Side-chain replacements in a minibinder designed against SixA

The target was the phosphohistidine phosphatase SixA.

Target sequence: MRRLMLLRHAKTETDAPSGRDQDRRLDDRGHKDAARMGDWIATHPPFPDTVLVSHAARARQTWDIAWEAMKDRVPPPQVEILPELYGADPAVILDTIRTATAPADPKQLLLVGHNPGMHEVALMLIGGGDPDGAKALGHNLPTAGLAIFDFDVKDWDDVAYRRGKLVLFVSPKLLR

Starting binder sequence: MIEKFKSKEEAREYFRKLFKELLEELKEKLKEGEDKEVVLEQIKELRAQQREIMRQIRKEFEKR

Every structure and outcome described here is a computational prediction, and none was measured in a laboratory.

The first design put lysine in place of Gln50, lysine in place of Arg55 and glutamate in place of Arg58, all in the binder's second helix. The starting binder, which was the initial reference, had no reliable placement on the target, so its residues had no assignable contacts. The predicted interaction suffered, and the variant also lacked a reliable placement.

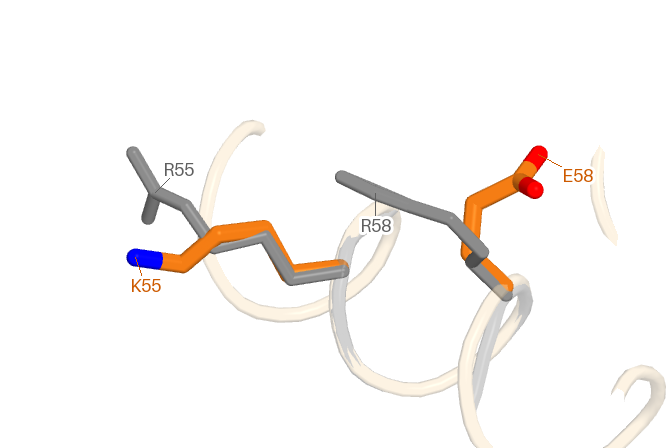
Glutamate at 58 and lysine at 55, overlaid on the starting binder, with old side chains gray, new ones orange and target residues blue (none is near enough to appear here). In every panel, a dashed line is a polar contact in that particular model; the description keeps to bonds found in a majority of the models.

The next design had valine in place of Lys27 in the first helix, glycine in place of Arg51 and isoleucine in place of Arg55. Weaker binding was computed. With neither binder convincingly docked, contacts could not explain the difference.

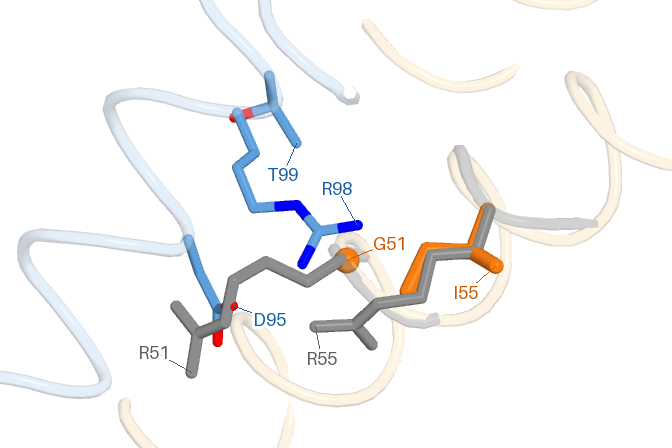
Glycine at 51 and isoleucine at 55, overlaid on the starting binder, with target Asp95, Arg98 and Thr99.

Tyrosine in place of Arg47, lysine in place of Arg55 and methionine in place of Arg58 were then combined in the second helix. The set was harmful to predicted binding, and the binding mode remained undefined.

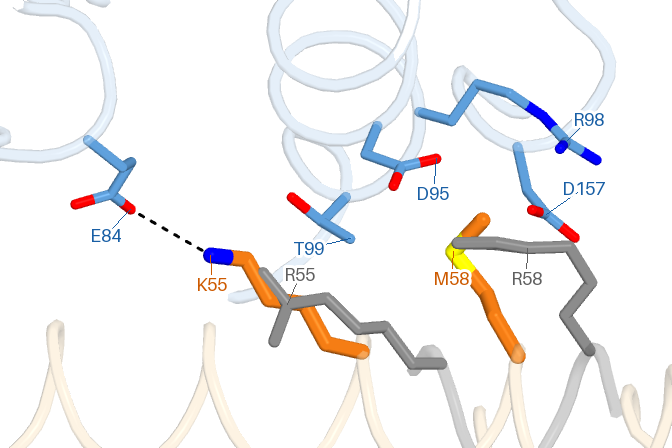
Methionine at 58 and lysine at 55, with target Glu84, Asp95, Arg98, Thr99 and Asp157.

Glycine in place of Arg58 was examined alone. Modelled binding worsened, again without a dependable pose. Losing a positive charge or loosening the helix could have been responsible.

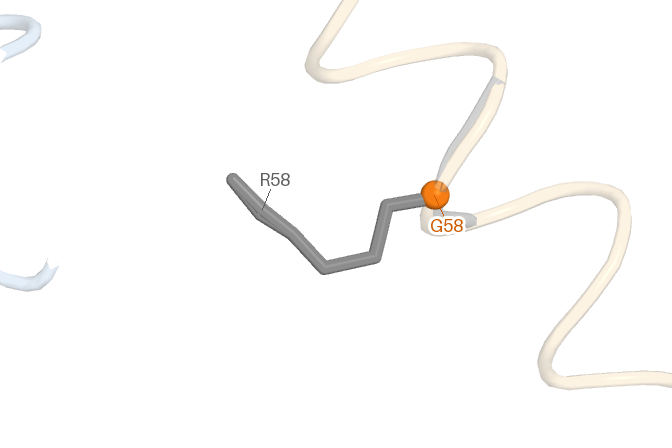
Glycine at 58, overlaid on the starting binder, with no target residue near enough to draw.

Another design carried isoleucine in place of Leu23, glycine in place of Arg47 and glutamate in place of Arg58. It was predicted to bind less readily, and no settled interface was available to show why.

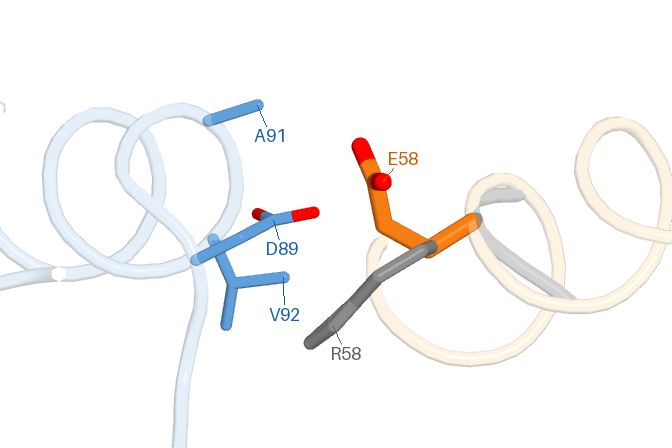
Glutamate at 58, overlaid on the starting binder, with target Asp89, Ala91 and Val92.

Arginine in place of Lys8 preserved a positive charge early in the first helix. The predicted interaction was essentially unaffected. The pose stayed uncertain, and the replacement was not kept.

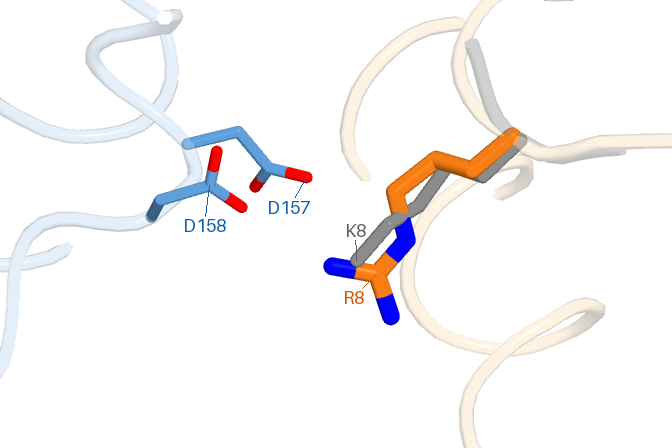
Arginine at 8, with target Asp157 and Asp158.

Arginine in place of Lys20 was combined with methionine in place of Gln50 and glutamine in place of Arg58. The computation gave weaker binding and no trustworthy contacts, so the starting binder remained the reference.

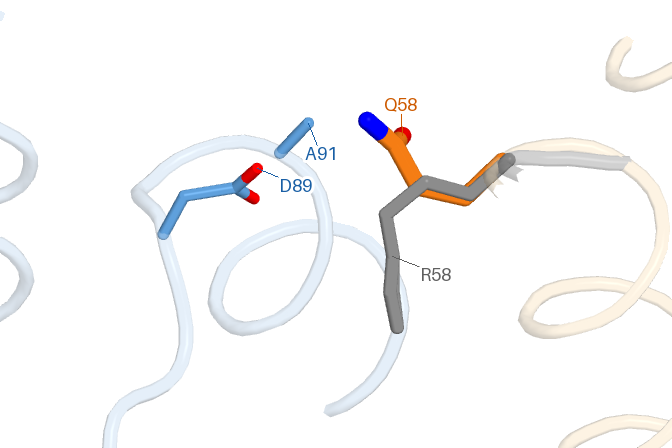
Glutamine at 58, overlaid on the starting binder, with target Asp89 and Ala91.

The following design had leucine in place of Phe19, tyrosine in place of Arg47 and glutamate in place of Gln56, none of which had defined partners. The combination was beneficial for predicted binding and became the reference. A definite pose emerged, in which Tyr47 hydrogen-bonded to target Gln78 and lay against target Glu80 and Pro103. Leu19 grazed target Thr101 and Pro103, while Glu56 made no lasting contact. An aromatic ring plausibly suited this surface of strand and loop residues, but tyrosine had appeared in an earlier unsuccessful set and could not take sole credit.

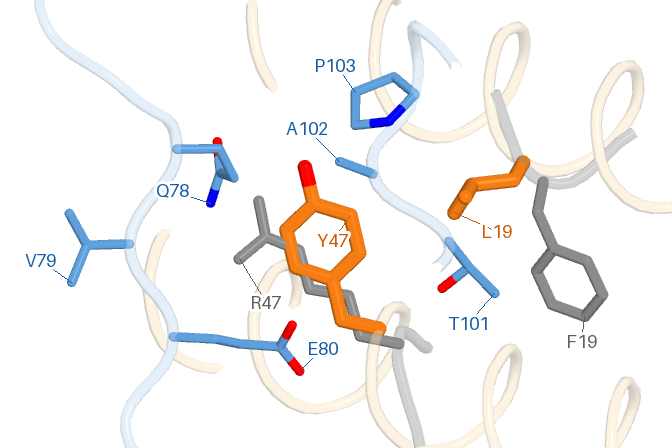
Tyrosine at 47 and leucine at 19, with target Gln78, Glu80, Thr101 and Pro103.

Leucine in place of Arg12, lysine in place of Ala48 and aspartate in place of Arg51 came next. Arg12 had formed salt bridges with target Asp155, Asp157 and Asp158, and Ala48 had no regular partner. Arg51 had paired with target Glu80 and rested on target Thr99. Modelled binding worsened sharply, and the pose was lost. Both helices had given up a positive charge facing acidic residues, a likely cause.

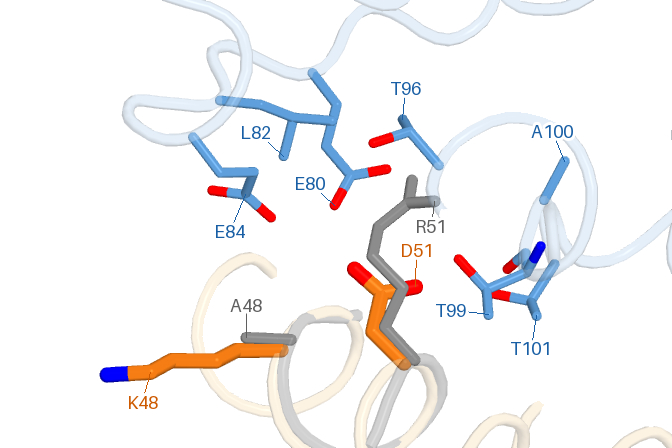
Aspartate at 51 and lysine at 48, superimposed on the reference pose, with target Glu80, Glu84 and Thr99.

A further design used arginine in place of Lys8, histidine in place of Arg16 and serine in place of Arg55. These residues had bridged to target aspartates: Lys8 to Asp157 and Asp158, Arg16 to Asp105 and Asp155, and Arg55 to Asp95. The variant was predicted to bind far less readily and could not be placed reliably. Histidine and serine, shorter and largely or wholly uncharged, probably could not sustain those pairings.

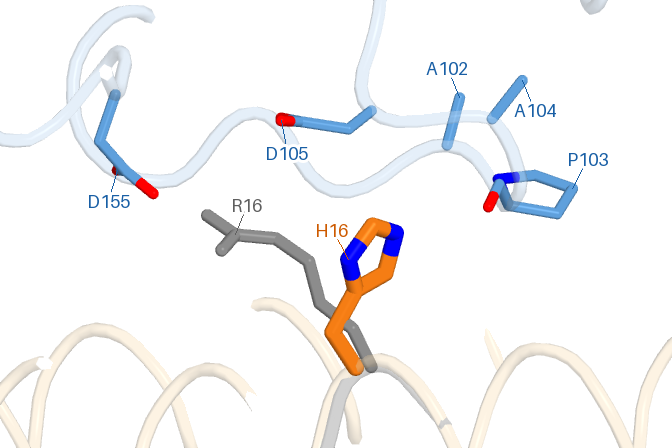
Histidine at 16, superimposed on the reference pose, with target Pro103, Asp105 and Asp155.

Aspartate in place of Arg51 was then joined by glutamine in place of Arg58 and arginine in place of Glu62. Arg51 had paired with target Glu80, and Arg58 with target Asp95 and Asp157 while lying against target Arg98. Glu62 had no consistent contact. The predicted interaction suffered greatly, leaving no clear pose. Aspartate at 51 may have repelled Glu80, and neutral glutamine could not form the salt bridges of Arg58.

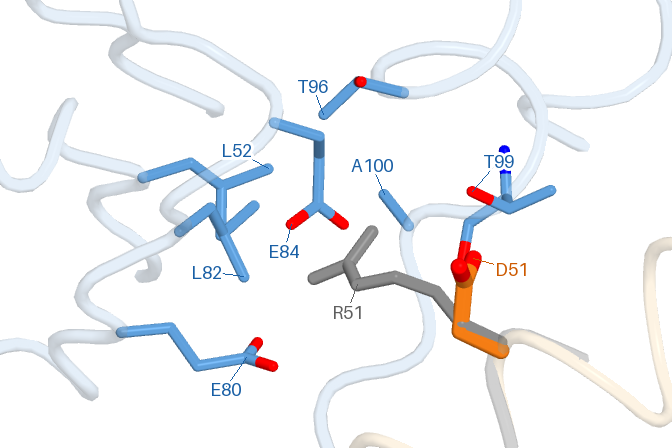
Aspartate at 51, superimposed on the reference pose, with target Glu80, Leu82, Glu84 and Thr99.

The next replacements were methionine in place of Leu19, leucine in place of Arg51 and glutamine in place of Arg55. Leu19 had brushed target Thr101 and Pro103, and the arginines had paired with target Glu80 and Asp95, respectively. Much weaker binding was computed, with no stable placement. No negative charge had been added, suggesting that simply losing these salt bridges could be costly.

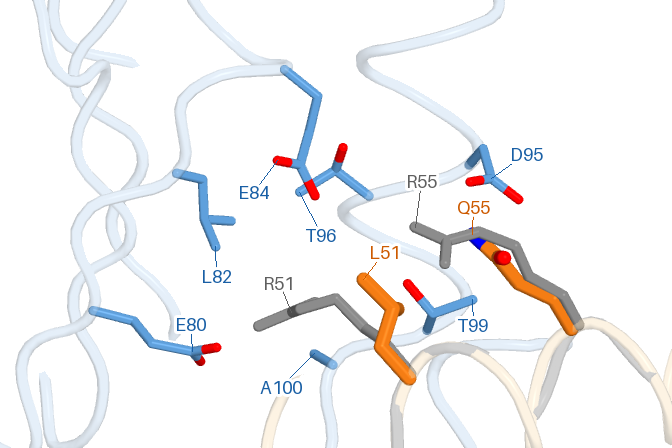
Leucine at 51 and glutamine at 55, superimposed on the reference pose, with target Glu80, Asp95 and Thr99.

Alanine in place of Glu24 was tested with serine in place of Gln50 and histidine in place of Arg55. Glu24 had no steady partner, Gln50 had rested on target Thr101, and Arg55 had touched target Thr99 while bridging to Asp95. For predicted binding the set was beneficial, and it became the reference. Ser50 sat against target Ala102, His55 hydrogen-bonded to Asp95, and Ala24 made no regular contact. Binder Leu19 now packed against target Pro103, and binder Arg16 against Thr101. The smaller serine may have let the target loop approach more closely, and a full positive charge at 55 appeared dispensable.

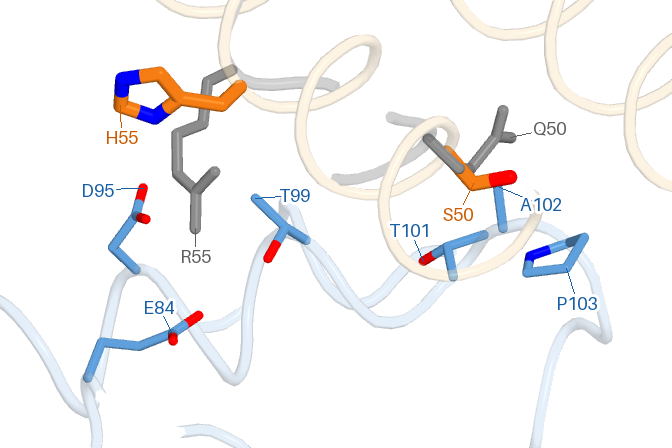
Histidine at 55 and serine at 50, with target Asp95, Thr99, Thr101 and Ala102.

The subsequent design had methionine in place of Arg16, valine in place of Leu19 and glutamate in place of Arg51. Arg16 had bridged to target Asp105, and Leu19 had covered target Ala102 and Pro103. Arg51 had paired with target Glu80 and hydrogen-bonded to Thr99 and the backbone of Thr96. Modelled binding deteriorated severely, and the pose became uncertain. Lost salt bridges, repulsion from Glu80 and the shorter reach of valine could all have contributed.

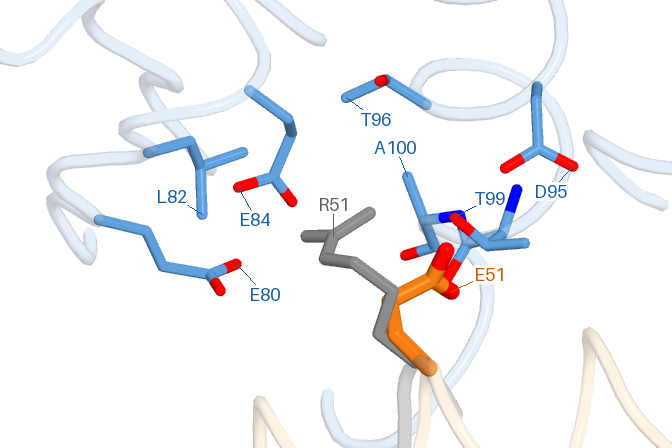
Glutamate at 51, superimposed on the reference pose, with target Glu80, Thr96 and Thr99.

Alanine in place of Arg12 and proline in place of Tyr47 were also tried with glutamate in place of Arg51. Arg12 had bridged to target Asp155 and Asp157, Tyr47 had lain across target Gln78, Glu80 and Pro103, and Arg51 had paired with Glu80. This binder was expected to bind much less readily and had no credible pose. Besides removing favorable charges and the ring, the replacements probably distorted the second helix, since proline interrupts backbone hydrogen bonding.

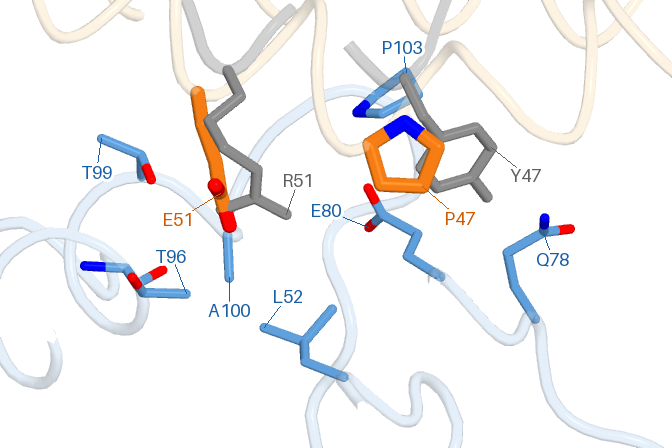
Proline at 47 and glutamate at 51, superimposed on the reference pose, with target Gln78, Glu80 and Pro103.

Lysine in place of Arg16 was examined alone. The arginine had touched target Thr101 and bridged to Asp105, but had also lain near the positive charge of target Arg2. The predicted interaction benefited, and the lysine was carried forward. It formed a salt bridge with target Asp155 and was no longer close to Arg2. Retaining an acidic partner while escaping that repulsion was the likely advantage.

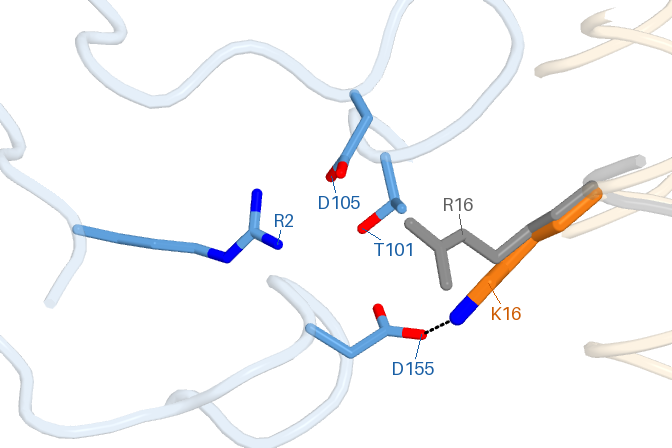
Lysine at 16, with target Arg2, Thr101, Asp105 and Asp155.

Arginine in place of Lys8 was next combined with alanine in place of Lys20 and alanine in place of Glu32. Lys8 had paired with target Asp157, Lys20 had only skimmed target Pro103, and Glu32 had no persistent contact. Tighter binding was computed, making this the reference. Arg8 bridged to both Asp157 and Asp158 of the target, and binder Arg12 also reached Asp158, although binder Glu9 now lay near that like charge. The alanines left the contacts at their positions unchanged. Arginine's broad charged group may have suited the adjacent aspartates, but its contribution was not isolated.

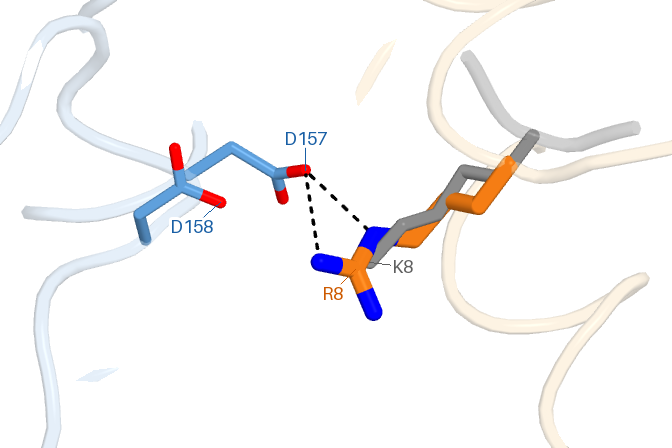
Arginine at 8, with target Asp157 and Asp158.

Lysine in place of Arg8, phenylalanine in place of Tyr47 and glycine in place of Ser50 followed. Arg8 had engaged target Asp157 and Asp158, Tyr47 had covered target Gln78, Glu80 and Pro103, and Ser50 had rested on target Ala102. The combination was very harmful to predicted binding, although a pose persisted. Phe47 kept the ring's packing and added target Ala104, but Lys8 paired only with Asp157 and Gly50 scarcely reached Ala102. Binder Lys16 also lost the hydrogen bond to target Thr101 and the salt bridge with Asp105 that it had made in the reference. Weakened polar contacts and a more flexible helix may together have explained the decline.

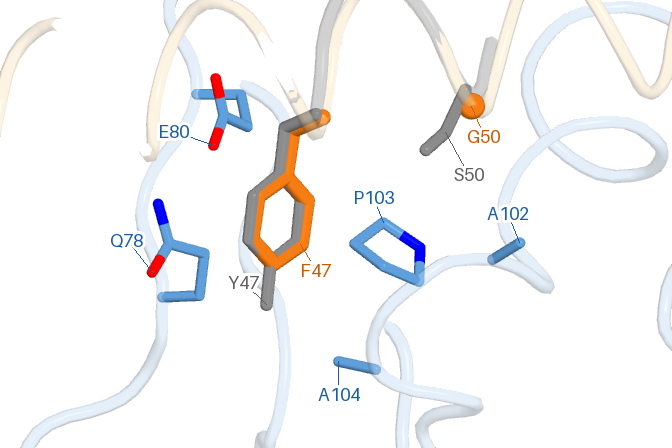
Phenylalanine at 47 and glycine at 50, with target Gln78, Glu80, Ala102, Pro103 and Ala104.

Methionine in place of Ser50 was tested alone, at the position facing target Ala102. Modelled binding worsened markedly, and the binder could no longer be placed reliably. The long side chain probably crowded the target loop, consistent with the earlier gain in a design that exchanged glutamine for serine.

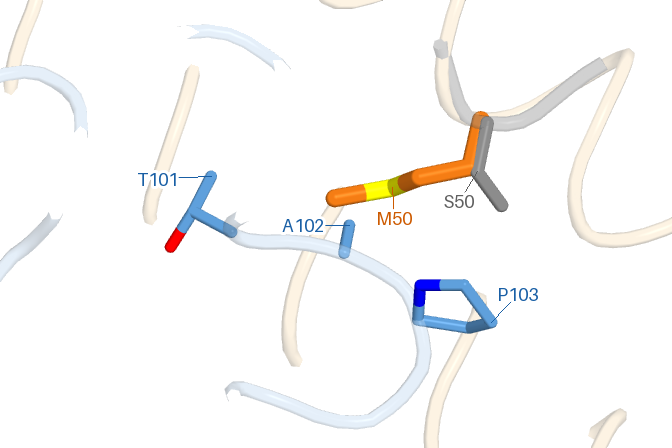
Methionine at 50, superimposed on the reference pose, with target Thr101, Ala102 and Pro103.

The best design overall was therefore the standing reference, predicted to bind far better than the start and with a well-defined interface. It carried the replacements Arg8, Lys16, Leu19, Ala20, Ala24, Ala32, Tyr47, Ser50, His55 and Glu56.

Final binder sequence: MIEKFKSREEAREYFKKLLAELLAELKEKLKAGEDKEVVLEQIKELYAQSREIMHEIRKEFEKR

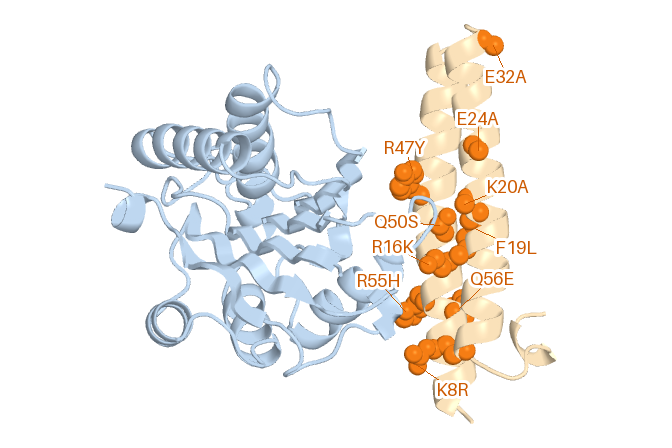
The final complex, with the target pale blue, the binder pale orange and side chains that differ from the start as orange spheres.

The predictions favored long, positively charged side chains facing the target's acidic residues. In the binder's first helix, Arg8 and Arg12 engaged the cluster of Asp155, Asp157 and Asp158, while Lys16 paired with Asp105 and Asp155. In the second, Arg51 paired with target Glu80 and Arg58 with Asp157, and the hydrogen bond from His55 sufficed at Asp95. Nonpolar packing centered on the target's Ala102 and Pro103 loop, which was met by binder Leu19, Leu23, Leu46, Met54, the ring of Tyr47 and a small serine at 50.

The predictions disfavored bulk at position 50 and, of the two basic residues tried at 16, arginine. Designs that removed the positive charge at 12, 16, 51 or 58, or put glycine or proline into the second helix, all fared worse. Most of them carried several replacements, so these cautions were less certain for any single position.